# Tuning a minibinder against a CheW-like domain

The target was a CheW-like domain-containing protein from the Bacteroidota/Chlorobiota group.

Target sequence: MKSEEDKIISFLSFRLGKETFATNVSVTNKILQLPEITKVPNADKNMIGIINHHGNVLPVYDINQEMESGDNNYNKNTCVIILSVEDAGGESQFGLVVDEVLSVDEINENELLPPPKLGSNNNLKNIEAIFKKEDDFIMILNIEEVFKNINN

Starting binder sequence: QELKYLEGLWEDKKGNKYLAHHQQRDGKEFYVLARFKKTDEPGVWELDKVKRVPFEKVKTKQDVVDLFDQ

In silico complex, binder last:
């Protein structure tokens, strides 16, 4: 019997409201202590503003309505993770505000499950897969779909 | 507060940040570790490296720091 190599993927896990999400570490570049976000009028629904990072203006996104927790959505654990995505024009970067960075997890590719099809949540297209961690399910973001929302 | 395993994000004396998470698969225990190196821009850390190490190699937060130093 030939051993097929399991493909191990590392994910950075973080909290948004009550839910836990993850992104592949291969597209996760930096963590920023929460910068001042400049609000942008008429931005897309998920875009909450822009930040200045090394002289570059990066759009910042909130993909979960549960981050709407009052006038001040930010606390000392809040940070921005900088993500890379390939677009038709090449590689792009954007920021995602998260409530707390939690862990890095190694997941075998065969442990990934398809996102649930409940028909009740418009955010399901932003989720490419899930995996189980102890008592929780962790939702892996579809980074390309999230970035597509900022270009639409 | 009782902690069974190292968990969460912490900062060392040099300002680098670390994550540690205990995992168990098929009877094997290990830690997945990550280091975010402090950059020359205040408030910015860059993901440097992710490591999987056997469970017995990590007992304290300092062990994690040492594993990334060499």
């Amino acid at each position: 019997m030939k051993s097929e190599e399991d493909k191990i993927i590392s994910f950075l896990s973080f909290r948004l409201g009550k839910e836990t999400f993850a992104t592949n570490v291969s597209v996760t570049n930096k963590i920023l202590q929460l910068p001042e976000i400049t609000k942008v009028p008429n931005a897309d629904k998920n875009m909450i503003g822009i930040i200045n990072h090394h002289g570059n203006v990066l759009p910042v996104y909130d993909i979960n309505q549960e981050m709407e927790s009052g006038d001040n959505n930010y606390n000392k654990n809040t940070c921005v993770i900088i993500l890379s995505v390939e677009d038709a024009g090449g590689e792009s970067q954007f920021g995602l505000v998260v409530d707390e960075v939690l862990s890095v997890d190694e997941i075998n590719e065969n442990e990934l499950l398809p996102p649930p099809k409940l028909g009740s949540n418009n955010n399901l297209k932003n989720i490419e897969a899930i995996f189980k961690k102890e008592d929780d399910f962790i939702m892996i973001l579809n980074i390309e779909e999230v970035f597509k929302n900022i270009n639409n | 507060q009782e902690l069974k395993y190292l968990e969460g994000l912490w900062e060392d004396k040099k300002g680098n940040k670390y994550l540690a998470h205990h995992q168990q698969r098929d009877g094997k225990e290990f830690y997945v570790l990550a280091r975010f190196k402090k950059t020359d821009e205040p408030g910015v850390w860059e993901l440097d490296k992710v490591k999987r190490v056997p469970f017995e190699k990590v007992k304290t937060k300092q062990d994690v720091v040492d594993l990334f130093d060499q």

The structures and binding effects described here, however plausible, were computed and not measured.

## 1. V to I at position 32

Changing V to I at binder position 32 gave a mutant predicted to bind much worse than the starting design. V32, on the binder's third strand, had rested against target V104 and E106, and with isoleucine no reliable binding mode emerged. The difference was only a methylene group, which suggested a tight space. The starting sequence remained the working design.

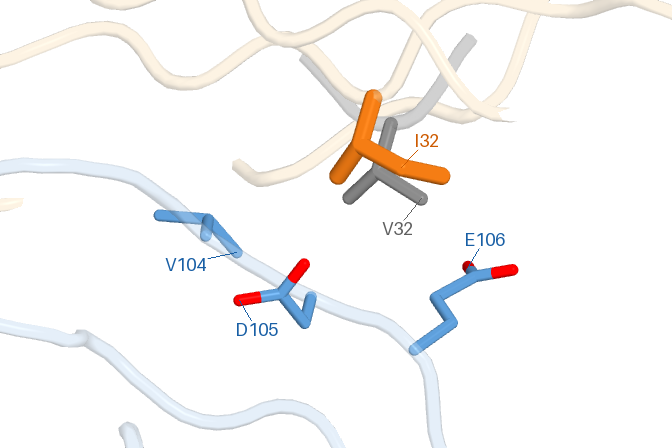
V to I at position 32 near target V104, D105 and E106, with the old side chain gray, the new one orange and target residues blue. Here and below, any dashes link polar atoms that lie close in one sampled model; the text counts only contacts that most of the models share.

## 2. H to K at position 21

With H changed to K at position 21, the binder was predicted to bind better. On the second strand, H21 had touched target S103, D105 and K133, hydrogen bonding to D105. Lysine kept only the S103 contact and brought its charge close to the like-charged K133. Nearby D105 may have favored a positive side chain, but the modelled contacts did not explain the gain. This mutant became the working design.

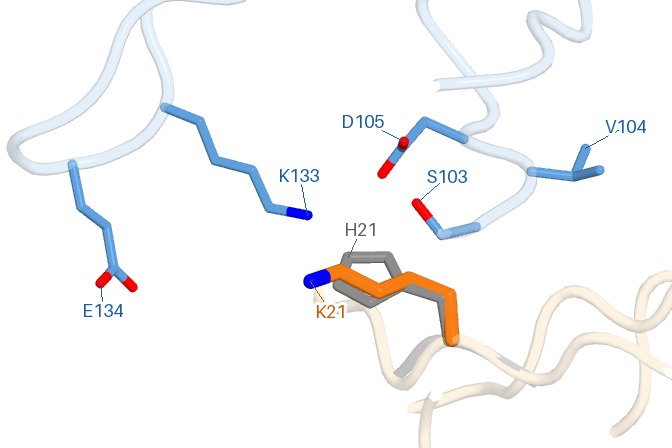
H to K at position 21, with target S103, D105 and K133.

## 3. A to K at position 34

The next mutant, A to K at position 34, was predicted to bind much worse and was dropped. The methyl group of A34, on the third strand, had sat against target V104, whereas the lysine version could not be placed with confidence. A long, charged side chain probably had neither room nor a partner there.

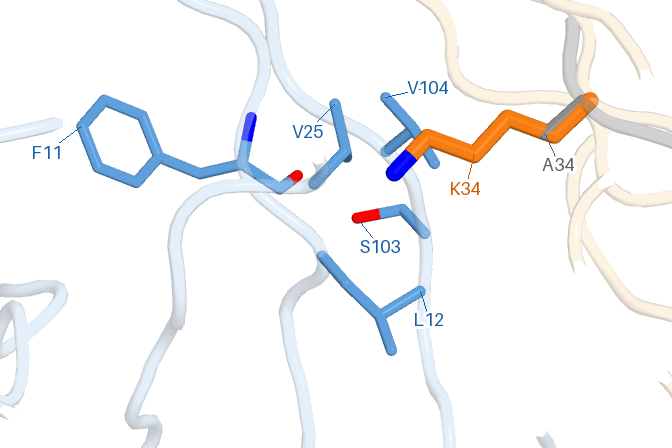
A to K at position 34, overlaid on the earlier design's pose, with target L12, V25 and V104.

## 4. K to F at position 21

Replacing K with F at position 21 produced a binder predicted to bind far worse. Lysine had lain against target S103, close to K133, and phenylalanine left no dependable model of the complex. Histidine and lysine had both been accommodated, so this polar patch seemed to disfavor a bulky, nonpolar ring. K21 stayed.

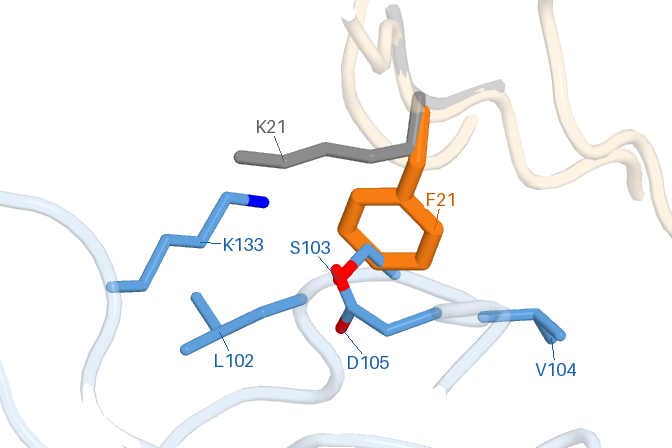
K to F at position 21, overlaid on the earlier design's pose, with target S103, D105 and K133.

## 5. W to F at position 45 and K to Q at position 57

Two changes came together, W to F at position 45 and K to Q at position 57, and the mutant was predicted to bind worse. The backbone hydrogen bond from position 45, on the fourth strand, to target I31 survived. Loop position 57 had no lasting target contact with either residue. The contacts offered no explanation, and neither change could be singled out. Both were discarded.

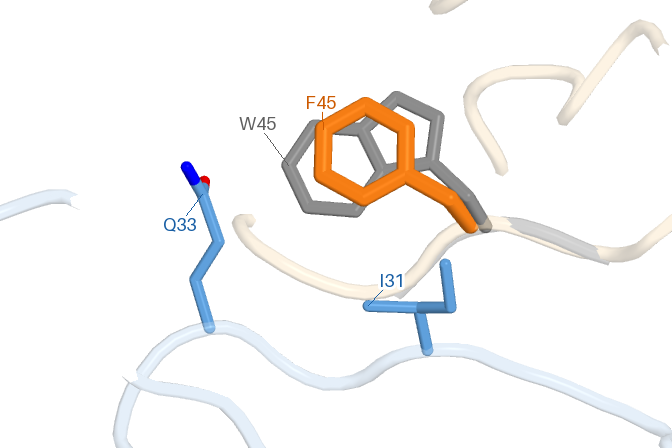
W to F at position 45, with target I31 and Q33.

## 6. V to T at position 44

After a change of V to T at position 44, the design was predicted to bind about as well as before. V44, on the fourth strand, had leaned on target L32 and H53, while threonine kept only L32. Its similar branched shape apparently sufficed despite the hydroxyl group. The working design retained valine.

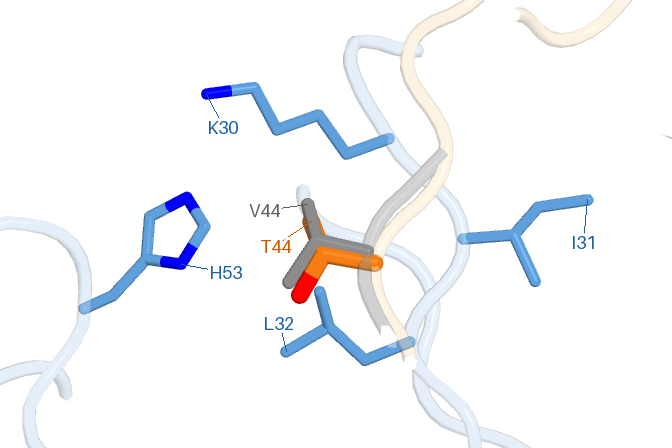
V to T at position 44, with target L32 and H53.

## 7. F to L at position 30

The mutant with F to L at position 30 was predicted to bind worse. Both side chains, on the third strand, only grazed target E106. Elsewhere, binder L19 picked up target L102 and binder L47 picked up target N29, but binder R25 lost its hydrogen bond to the E106 backbone. The ring may therefore have helped indirectly, by bracing that end of the sheet. F30 was kept.

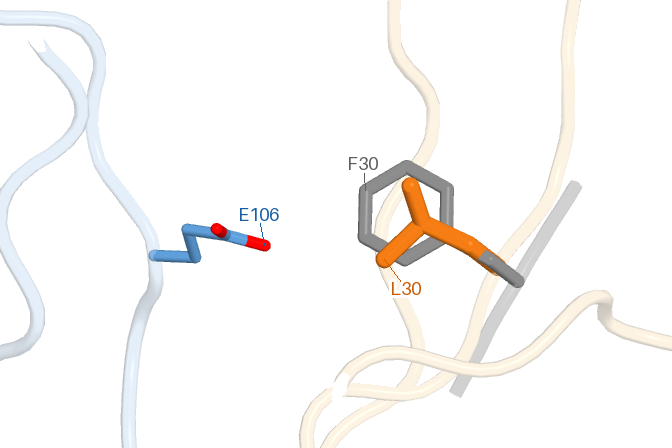
F to L at position 30, with target E106.

## 8. A to E at position 34

Changing A to E at position 34 gave a design predicted to bind much worse. Where alanine had fitted against target V104, glutamate yielded no convincing complex. With both charges now disfavored, the likely problem was crowding or burial of a charge, whatever its sign. Alanine stayed.

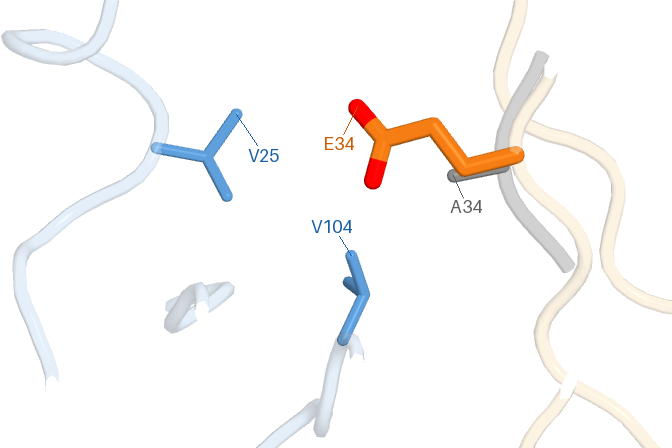
A to E at position 34, with target V25 and V104.

## 9. E to N at position 41 and L to S at position 47

A mutant combining E to N at position 41 with L to S at position 47 was predicted to bind about equally well. In its loop, N41 still touched target H54 but lacked the glutamate's hydrogen bond. On the fourth strand, S47 gave up leucine's contact with target V25, kept the main-chain bond to N29, and added hydrogen bonds to the backbone of T28 and N29.

Binder L19 and W45 also gained contacts with target V104 and Q33, respectively, while binder K21 lost target S103. Gains and losses may have cancelled, and neither change was carried forward.

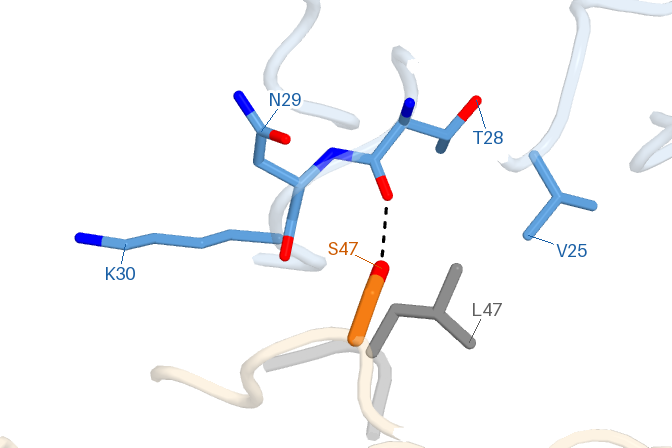
L to S at position 47, with target V25, T28 and N29.

## 10. Q to K at position 23

With Q changed to K at position 23, the binder was predicted to bind far worse. Lysine preserved this second-strand position's hydrogen bond to the backbone of target E106. Binder R25, however, lost both its own bond to that backbone and its salt bridge with target E111. A new positive charge so close by may have displaced the arginine. Q23 was retained.

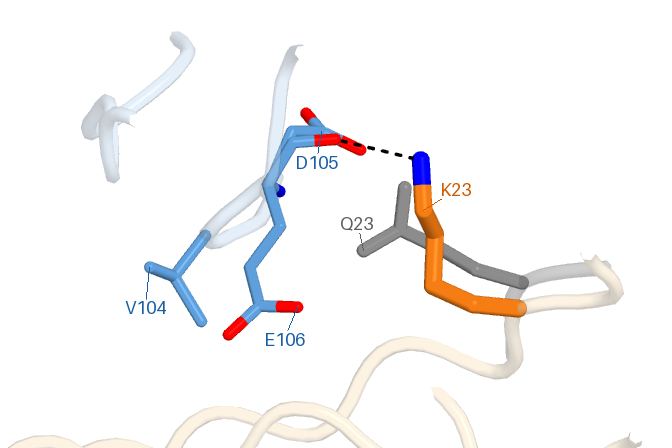
Q to K at position 23, with target V104, D105 and E106.

## 11. F to Q at position 36

The change of F to Q at position 36 left the design predicted to bind much worse. F36, on the third strand, had covered target I31, and the glutamine mutant had no well-defined placement. A polar amide was presumably a poor substitute for a ring on this hydrophobic surface, and it was not adopted.

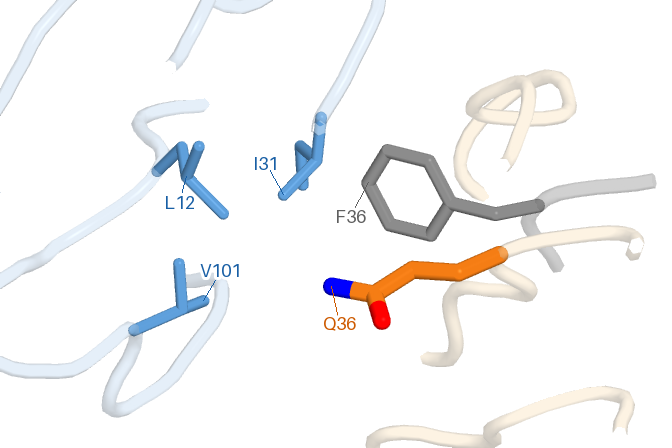
F to Q at position 36, with target L12, I31 and V101.

## 12. R to F at position 52

Swapping R for F at position 52 made a mutant predicted to bind far worse. R52, on the fourth strand, had lain along target E106 and formed a salt bridge with it. No trustworthy complex emerged with phenylalanine, plausibly because the carboxylate had lost its partner. The arginine remained.

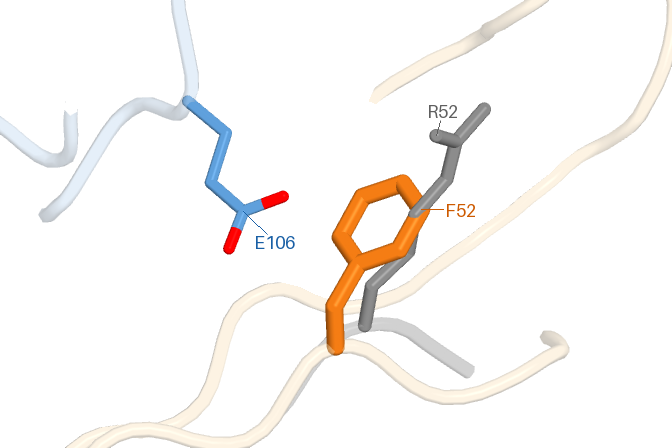
R to F at position 52, with target E106.

## 13. L to F at position 47

Changing L to F at position 47 gave a mutant predicted to bind better. Phenylalanine kept leucine's contact with target V25 and the main-chain bond to N29, and also pressed against N29 itself. Binder F36 additionally reached target T28. The broader ring probably covered this patch more fully, although the earlier serine mutant suggested that hydrophobic bulk was not essential. F47 joined K21 in the working design.

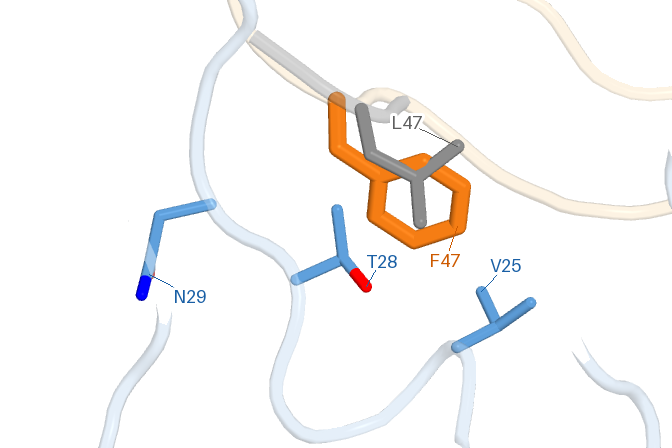
L to F at position 47, with target V25, T28 and N29.

## 14. E to S at position 7 and L to A at position 67

Carrying both E to S at position 7 and L to A at position 67, the next mutant was predicted to bind better. Loop residue E7 had made no consistent target contact, and S7 only brushed target L102. Helix position 67 had no persistent contact before or after.

Beside the serine, however, binder G8 formed a backbone hydrogen bond with L102, and binder L9 settled against target V101. The loop seemed to have joined the interface, though the gain could not be assigned to either change alone. Both entered the working design.

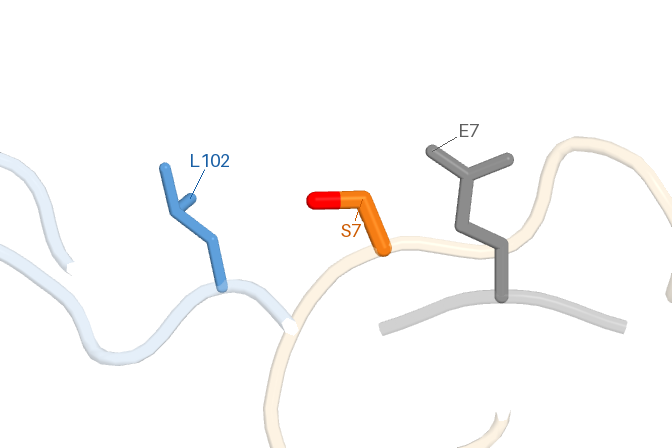
E to S at position 7, with the old binder overlaid on the new pose, beside target L102.

## 15. E to H at position 41 and W to I at position 45

When E to H at position 41 was paired with W to I at position 45, the binder was predicted to bind much worse. E41 had touched and hydrogen bonded to target H54, and the W45 backbone had paired with target I31. The mutant could not be reliably positioned. Both replacements of W45 had now accompanied a decline, hinting that its large ring mattered, but neither was tested alone. The pair was dropped.

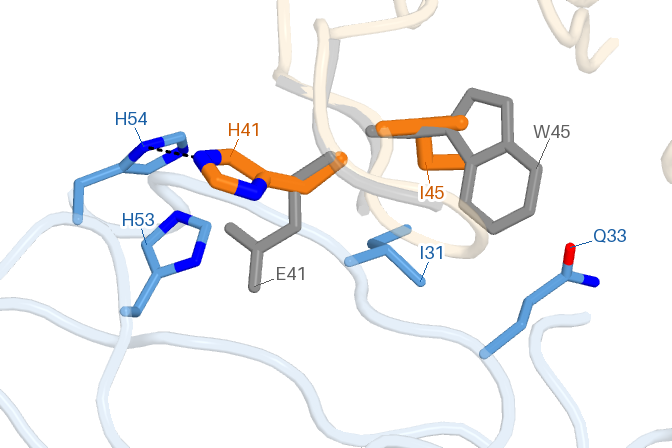
W to I at position 45 and E to H at position 41, with target I31, Q33, H53 and H54.

## 16. W to Q at position 10

The mutant with W to Q at position 10 was predicted to bind worse. Neither residue, on the first strand, held a regular target contact. Binder K21 nevertheless lost a contact with target D105 that it had acquired in the working design. Tryptophan may have supported the binder's own fold, and it was kept.

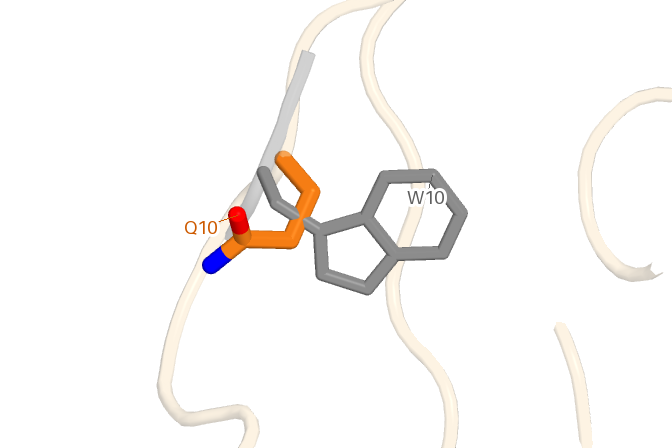
W to Q at position 10, with no target residue close enough to be drawn.

## 17. G to V at position 8 and Q to G at position 23

Changing G to V at position 8 and Q to G at position 23 gave a design predicted to bind far worse. V8 lost glycine's backbone bond to target L102. G23 lost glutamine's contacts with target D105 and E106, including the hydrogen bond to the E106 backbone. Binder K21 also slipped off D105. Either change could have been responsible, and neither was kept.

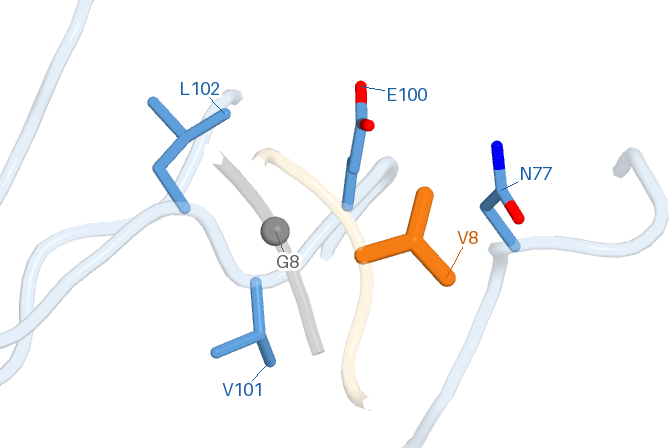
G to V at position 8, with target E100, V101 and L102.

## 18. G to I at position 8

Made alone, G to I at position 8 produced a mutant predicted to bind much worse. The backbone bond to target L102 gave way to a glancing contact, and binder K21 again lost target D105. Valine and isoleucine had both broken that bond, suggesting that the loop needed glycine's small size or backbone freedom. G8 stayed.

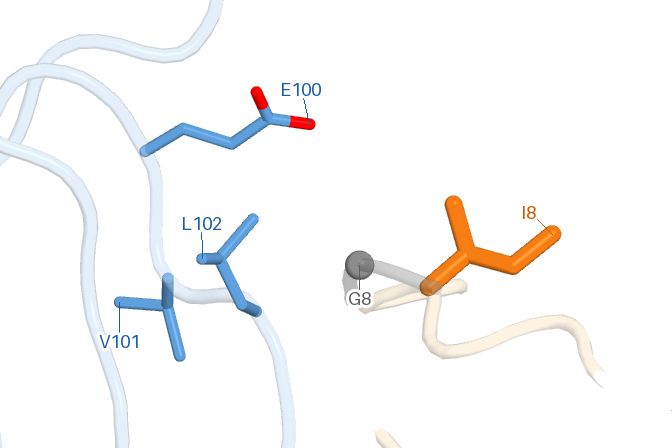
G to I at position 8, with target E100, V101 and L102.

## 19. Q to E at position 24

With Q changed to E at position 24, the binder was predicted to bind much as before. Neither side chain on this second-strand site engaged the target consistently, so the added charge probably had little to act on. The working design was unchanged.

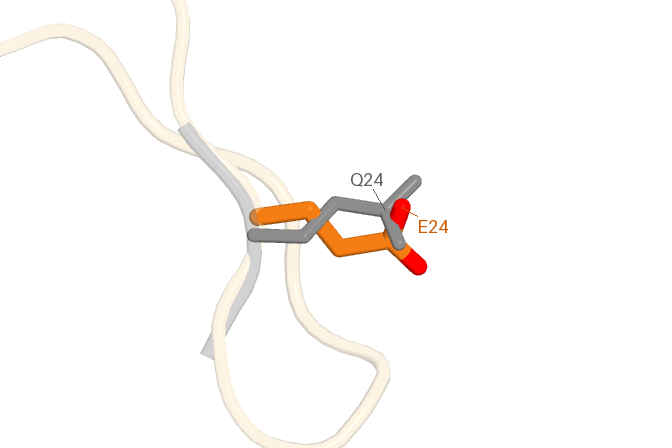
Q to E at position 24, with no target residue close enough to be drawn.

## What the predictions favored

The best design overall carried E to S at position 7, H to K at position 21, L to F at position 47 and L to A at position 67. It was predicted to bind much better than the starting design, with a confidently modelled interface in which binder K21 now formed a salt bridge with target D105.

Final binder sequence: QELKYLSGLWEDKKGNKYLAKHQQRDGKEFYVLARFKKTDEPGVWEFDKVKRVPFEKVKTKQDVVDAFDQ

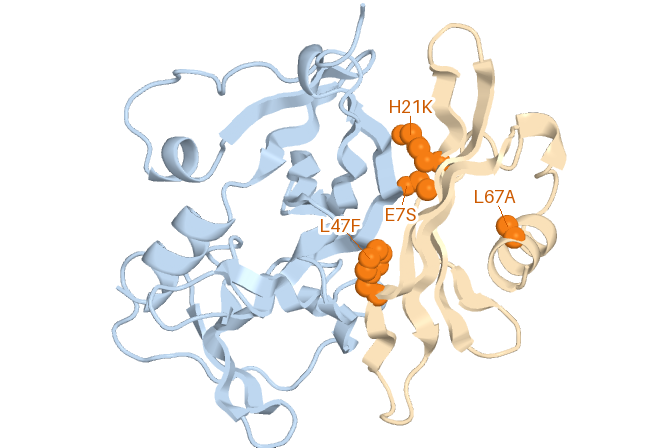
The whole final complex, with the target pale blue, the binder pale orange and side chains that differ from the start as orange spheres.

The predictions favored a binder that paired its backbone with the target's, through G43, W45 and F47 against target Q33, I31 and N29, and through G8 against target L102. Between these anchors they favored closely fitted nonpolar side chains: small V32 and A34 at target V104, aromatic F36 at target L12 and I31, and aromatic F47 at target V25 and T28. Binder L9, L19 and V50 also covered this surface but were never varied.

Toward the target's acidic end, the preferred arrangement set binder K21, R25 and R52 against D105, E111 and E106, respectively, with neutral Q23 bonding to the E106 backbone. Binder W10 and F30 appeared worth keeping despite little direct contact, as less certainly did W45, while positions 24 and 44 tolerated conservative changes.

The predictions argued against branched side chains at binder position 8, extra bulk at 32, long charged residues at 34, a polar amide at 36, lysine at 23, and phenylalanine in place of the positive charges at 21 and 52.